Engineer: The target is a dioxygenase ferredoxin subunit from Pseudomonadota: MGFVAIAAADELAVDEMKAFELDGRRLLLVRAEDGFYVVDEMCTHEDYSLALGCIKGRRIKCSLHGSYFDLATGEPDEEPADEPICSYRVKVEDGQVWVDPEQTRPESRCRR

The starting minibinder has 94 residues: GSRRIKVKLVMKEEDEKKRIEHKKGFFNMLMNYEPPDIRPMSLSFEDEEDGTLYAEIIFEDVKPSVTEEDVRRRIEEKLKELGLPFKVLEVKRQ

Co-folded model of the target and the binder:
């Protein structure tokens, strides 16, 4: 599948996020201070959405357990979460944000 | 700006498993929240060692006609309906 355009680059302010579905997968677009990230919407600790989570720097907080996930690596920073979420390749091109849902970032630590 | 309302709530539950169940119930209440004149933007929890749990909701797209008292009443009614043991501490338009 290659890169798919999912949003206008000016659609989100810093620290905003948008849940979306692509090819049956529930994903989350996040605009952090340092750029855009697309990660799995669901927290790996429980079947619980990150969609109302708190964004802090390059991290998103799961409101259920208080774990932060790094948006680039997907790794949780404290218990109880112990599995990374997946972070996918994203680019900004022609005023749009593109994601390739079949490719994780080089930094992504998820094992799927 | 003025299209956001913050709601602060509190509950106390010393049993961690029950506290988690209440967090999930509270989250589900917000995700199924249907009124078109406000929309939940974020939810955060802060756990204290003594079992005190603070919650904070930010609502967005709040129409000018929606008052802080309206929001308080709606949330309190939903909490009672669903048996969620949160109490509203503060409702404040940003």
């Amino acid at each position: 599948m290659g890169f798919v355009a999912i949003a206008a680059a000016d659609e989100l302010a810093v620290d905003e996020m948008k849940a979306f579905e692509l090819d049956g997968r529930r994903l989350l677009l996040v605009r952090a201070e340092d750029g855009f990230y697309v990660v799995d919407e669901m927290c790996t600790h429980e079947d619980y959405s990150l969609a109302l989570g708190c964004i802090k720097g390059r991290r998103i907080k799961c409101s259920l357990h208080g774990s932060y996930f790094d948006l680039a690596t997907g790794e949780p920073d404290e218990e109880p979460a112990d599995e990374p979420i997946c972070s996918y390749r994203v680019k900004v091109e022609d005023g749009q944000v593109w994601v390739d849902p079949e490719q994780t970032r080089p930094e992504s630590r998820c094992r799927r | 700006g003025s299209r956001r309302i913050k709601v602060k709530l509190v509950m106390k539950e010393e049993d961690e498993k029950k506290r988690i169940e209440h967090k999930k119930g509270f989250f589900n209440m917000l995700m199924n929240y249907e009124p078109p004149d406000i929309r939940p933007m974020s939810l955060s929890f802060e756990d204290e060692e003594d079992g005190t749990l603070y919650a904070e909701i930010i609502f967005e797209d709040v129409k000018p006609s929606v008052t802080e008292e309206d929001v308080r009443r709606r949330i309190e009614e939903k909490l009672k309906e669903l048996g969620l043991p949160f109490k509203v501490l503060e409702v404040k338009r940003q």

What is the site like?

Analyst: Target loops present Y48, S49, A51, L52, S63 and L64, alongside charged residues including D15, E16, R26, E41 and K61. Every structure and effect here comes from a model's prediction of the interface, not from measurement.

Engineer: Each round alters the best design so far, the template. What's the verdict on I20H/K24I, in the binder's first helix?

Analyst: Unfavourable, with weaker predicted binding. Neither the start nor this variant is placed reliably on the target, so contacts can't explain it.

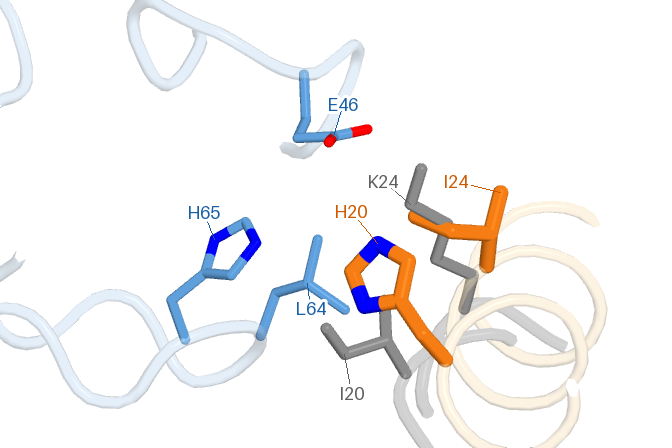
I20H/K24I near target E46, L64 and H65, with old side chains gray, new ones orange and target residues blue. In every panel, a dashed line is a polar contact in that particular model; some don't hold up in repeat predictions, and the text doesn't count them.

Engineer: Characterise the binding outcome of I20S/K24N, at the same positions.

Analyst: Impaired binding is predicted. The placement stays uncertain, and neither replacement can be blamed individually.

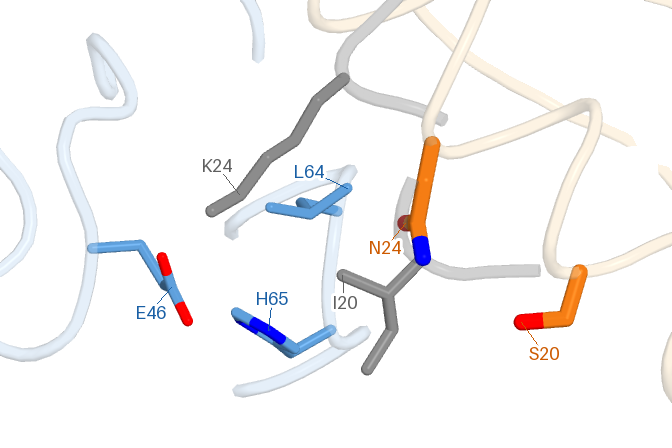
I20S/K24N near target E46, L64 and H65.

Engineer: Is I20H alone an improvement or a regression?

Analyst: A predicted improvement, and it becomes the template. The binder now has a defined position, with H20 hydrogen-bonding to target E46 and resting against it and L64. Histidine probably suits this spot because it offers a polar group that isoleucine lacks. The comparison also suggests K24I was harmful in the first round.

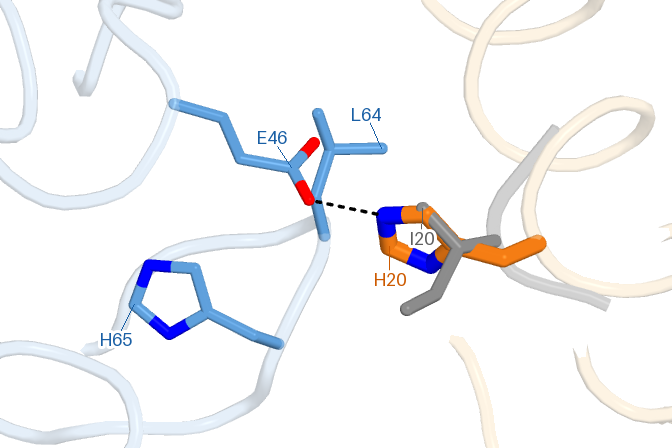
I20H near target E46, L64 and H65.

Engineer: Binder F45, in strand 2, grazes target S63 and L64. After F45H, how well does this design bind?

Analyst: Probably far less well, and its placement becomes unreliable. Such light contacts hardly explain that; perhaps phenylalanine supports the binder's own fold.

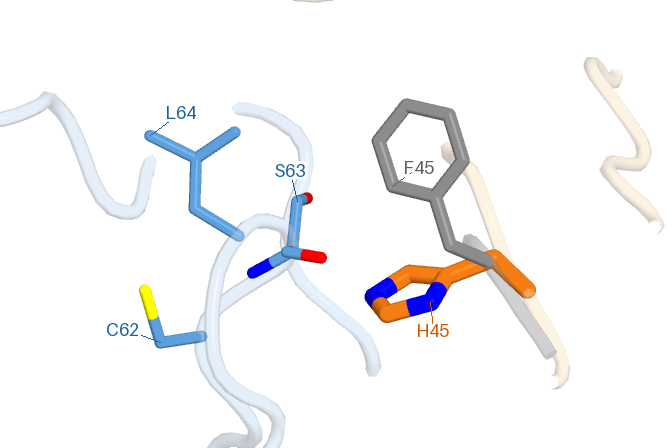
F45H laid onto the template's pose, beside target C62, S63 and L64.

Engineer: Binder E60, in strand 3, lies near the similarly negative target E16. Would E60K bind better or worse?

Analyst: Far better, by prediction, and it joins the template. K60 only brushes target E16 and M17, so the gain likely comes from relieving charge repulsion.

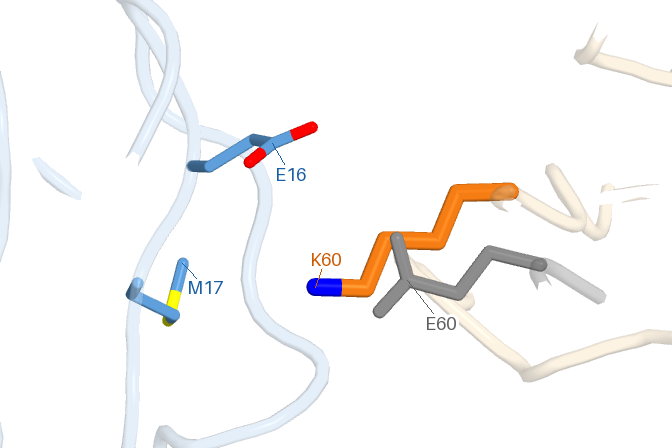
E60K beside target E16 and M17.

Engineer: Binder M41, in strand 2, lightly contacts target D15, E16, A51, L52 and G53. Does M41L make the binder stickier?

Analyst: No, about equally sticky in the model, so M41 stays. Binder L41 and K60 both lean on target E16, while binder D61 brings a like charge near it. These effects may cancel.

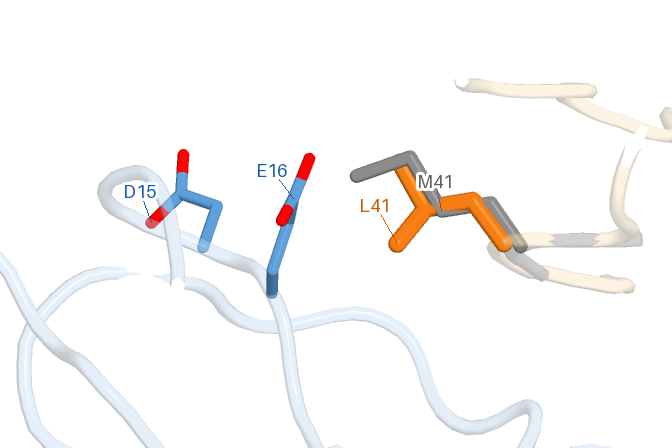
M41L beside target D15 and E16.

Engineer: Binder R4, in a loop, forms a salt bridge with target E16. What's the verdict on R4L?

Analyst: Unfavourable, with weaker binding expected. Leucine finds no lasting contact, and losing the charge pair is the likely cost.

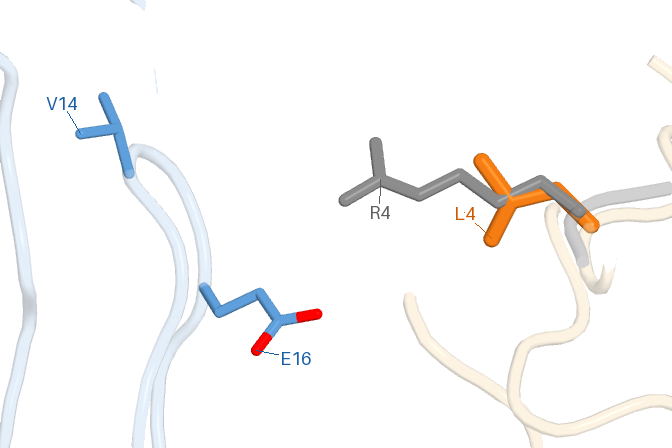
R4L near target V14 and E16.

Engineer: In binder strand 2, P40 skims target L52, while the L43 backbone hydrogen-bonds to target S63 and the backbone of L52. Characterise the outcome of P40A/L43F.

Analyst: Greatly impaired predicted binding, with no dependable placement. Either replacement could disturb this strand's pairing with the target, but their effects can't be separated.

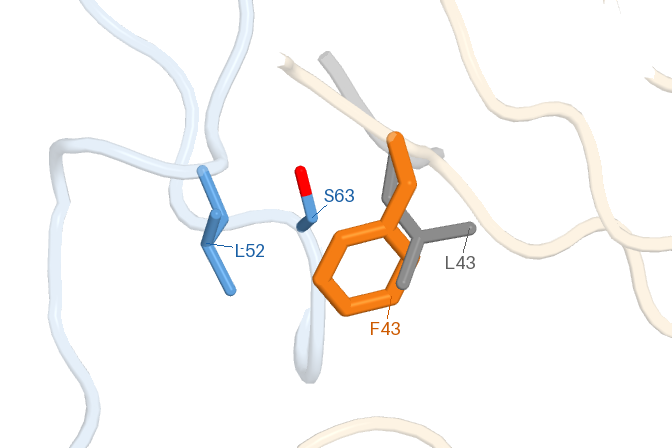
L43F beside target L52 and S63.

Engineer: Binder R4 pairs with target E16, and F27, in helix 1, nestles against target Y48, S49, L52, S63 and L64. Is R4I/F27L an improvement or a regression?

Analyst: A large predicted regression. I4 loses the salt bridge, and L27 retains only target Y48, L52 and L64. Both the missing charge and the smaller side chain may contribute.

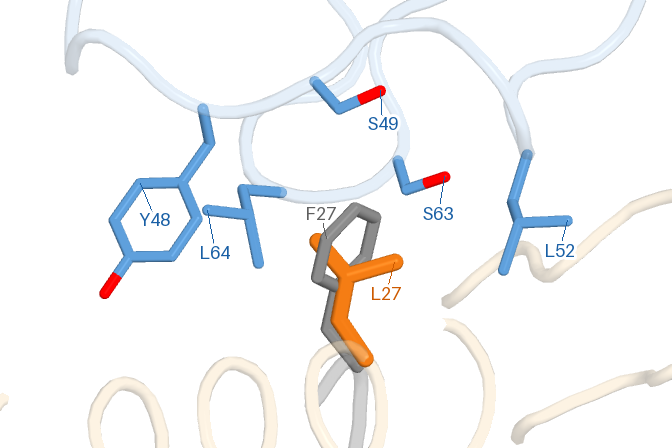
F27L among target Y48, S49, L52, S63 and L64.

Engineer: Binder L43 holds target L52 and S63 through its backbone. After L43Q, how well does the design bind?

Analyst: Probably much less well. Both hydrogen bonds survive, and binder K23 even gains contact with target L64, so the contacts don't account for it. A polar side chain may support the strand poorly.

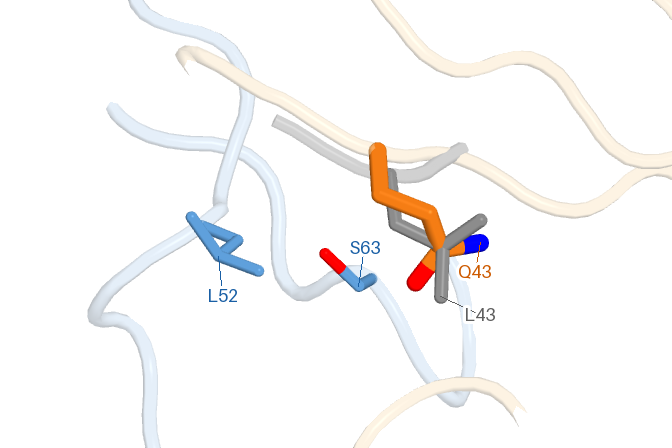
L43Q beside target L52 and S63.

Engineer: In helix 1, binder F26 has no persistent target contact, while F27 covers the patch around target L52. Would F26L/F27H bind better or worse?

Analyst: Worse than the template, as modelled. H27 reaches only target Y48 and L52, and binder L43 loses its bond to target S63. Histidine may fill the patch poorly, though F26L could also matter.

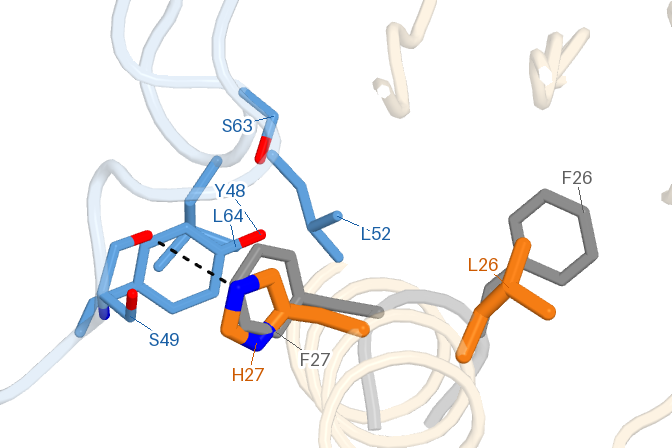
F26L/F27H near target Y48, S49, L52, S63 and L64.

Engineer: Binder K24 forms a salt bridge with target E46 and rests on Y48; binder K60 brushes target E16 and M17. Does K24R/K60V make it stickier?

Analyst: No, predicted stickiness is about equal, so the template stands. R24 trades the salt bridge for a hydrogen bond to target Y48, lying against Y48 and L64, while V60 grazes target E16. Binder H20 and R39 gain hydrogen bonds to target Y48 and the M17 backbone, respectively. This hints that removing the acid at 60 matters more than adding lysine, although R24 could be compensating.

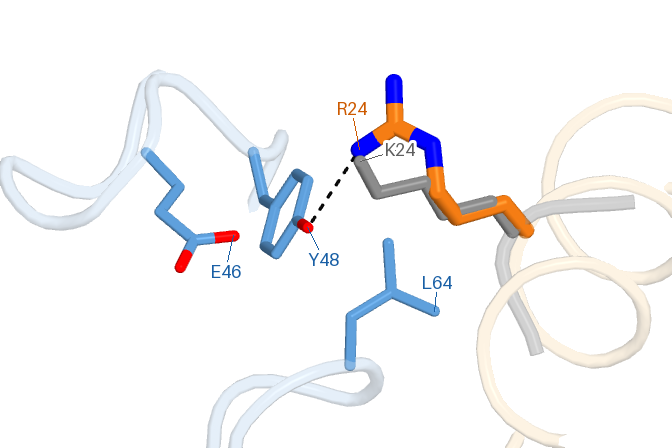
K24R beside target E46, Y48 and L64.

Engineer: With binder K24 again on target E46 and Y48, and binder L43 bonded to target L52 and S63, what's the verdict on K24R/L43M?

Analyst: Unfavourable, with weaker computed binding. M43 keeps the backbone bonds and adds packing against both partners. However, R24 only skims target E46 and L64, and binder H20 loses its packing against L64. Those losses may outweigh the gain, but neither replacement is isolated.

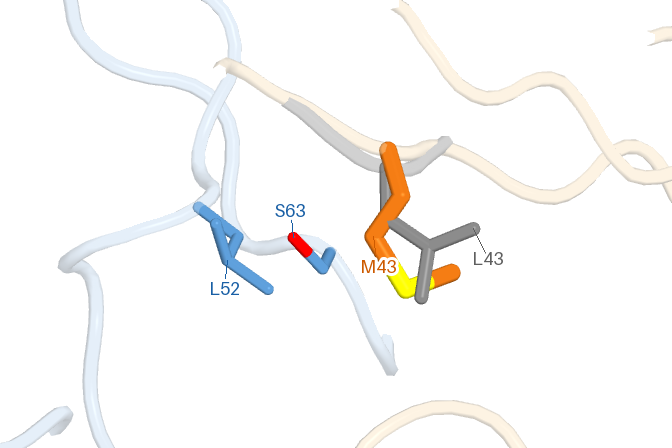
L43M beside target L52 and S63.

Engineer: Characterise the outcome of L43K, at that same backbone link to target L52 and S63.

Analyst: Severely impaired binding is predicted, and the placement becomes uncertain. Together with L43Q, this suggests the position needs a nonpolar side chain.

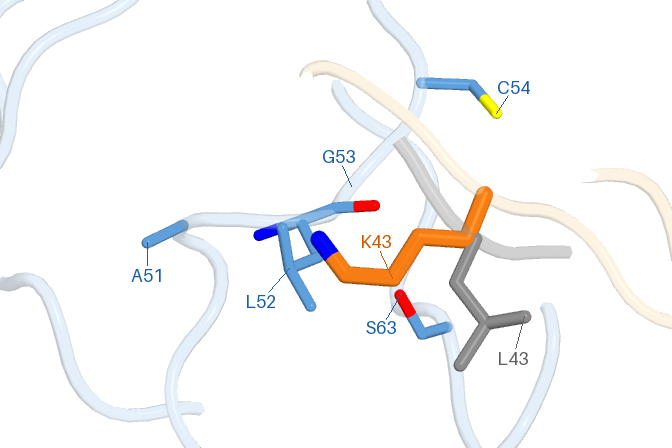
L43K laid onto the template's pose, near target A51, L52, G53, C54 and S63.

Engineer: Binder F27 spans target Y48, S49, L52, S63 and L64, and binder M41 lightly meets the E16 and L52 regions. Is F27H/M41L an improvement or a regression?

Analyst: A large regression in the model. H27 keeps target Y48, S49 and L52 and hydrogen-bonds to the S49 backbone, but loses S63 and L64. Binder L41 and K60 settle against target E16, and binder K23 against target L64. Since M41L alone is neutral, F27H is the likelier cause, perhaps through lost hydrophobic coverage.

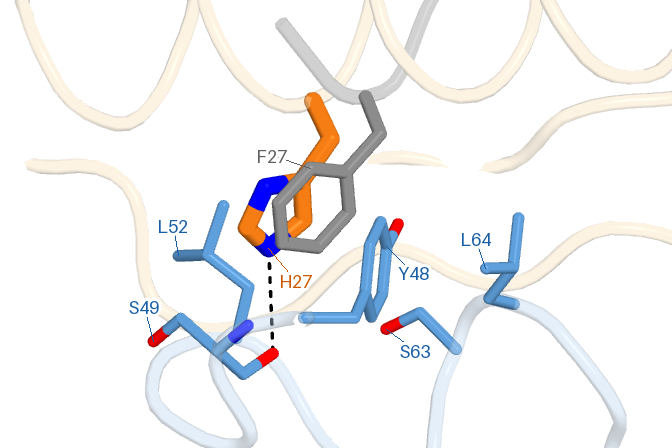
F27H among target Y48, S49, L52, S63 and L64.

Engineer: Binder M31, in helix 1, sits against target A51 and L52, and S44, in strand 2, just reaches target C54. After M31R/S44D, how well does it bind?

Analyst: Probably better than before, and both are kept. R31 forms a salt bridge with target E41, hydrogen-bonds to S49 and contacts A51, though the target's positive R26 is close. D44 lies against target C54 and K61, forming a salt bridge with the lysine. Binder H20 gains a hydrogen bond and packing with target Y48, and binder F27 adds target A51. Complementary charges plausibly explain the gain, but neither replacement earns the credit alone.

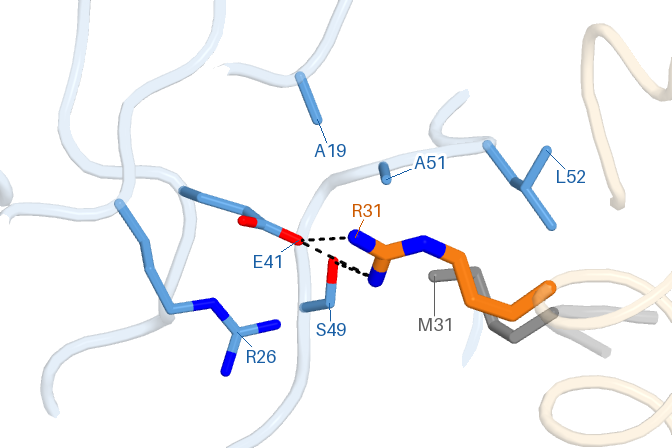
M31R near target A19, R26, E41, S49, A51 and L52.

Engineer: Which design is best overall?

Analyst: The one carrying I20H/M31R/S44D/E60K, predicted to bind far better than the start: GSRRIKVKLVMKEEDEKKRHEHKKGFFNMLRNYEPPDIRPMSLDFEDEEDGTLYAEIIFKDVKPSVTEEDVRRRIEEKLKELGLPFKVLEVKRQ

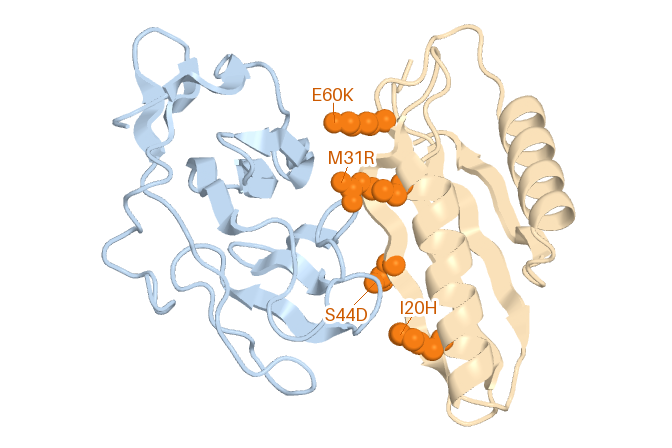
The final complex, with the target pale blue, the binder pale orange and side chains that differ from the start as orange spheres.

Engineer: So what does this target want from a binder?

Analyst: The predictions favor a hydrophobic centre with matched charges around it. Binder F27 covers the patch around target L52 and L64, while binder H20 and K24 meet target Y48 and L64, with histidine supplying a hydrogen bond. Strand 2 attaches through its backbone, L43 to target L52 and S63, and F45 to target K61. Leucine and phenylalanine are preferred there, respectively, while position 41 accepts methionine or leucine.

Around that centre, the favored design sets binder R4 and K60 against target E16, binder R31 against target E41, and binder D44 and E46 against target K61. The predictions argue against an acid at binder position 60, hydrophobic replacements at 4 or 24, smaller side chains at 27, and polar ones at 43 or 45.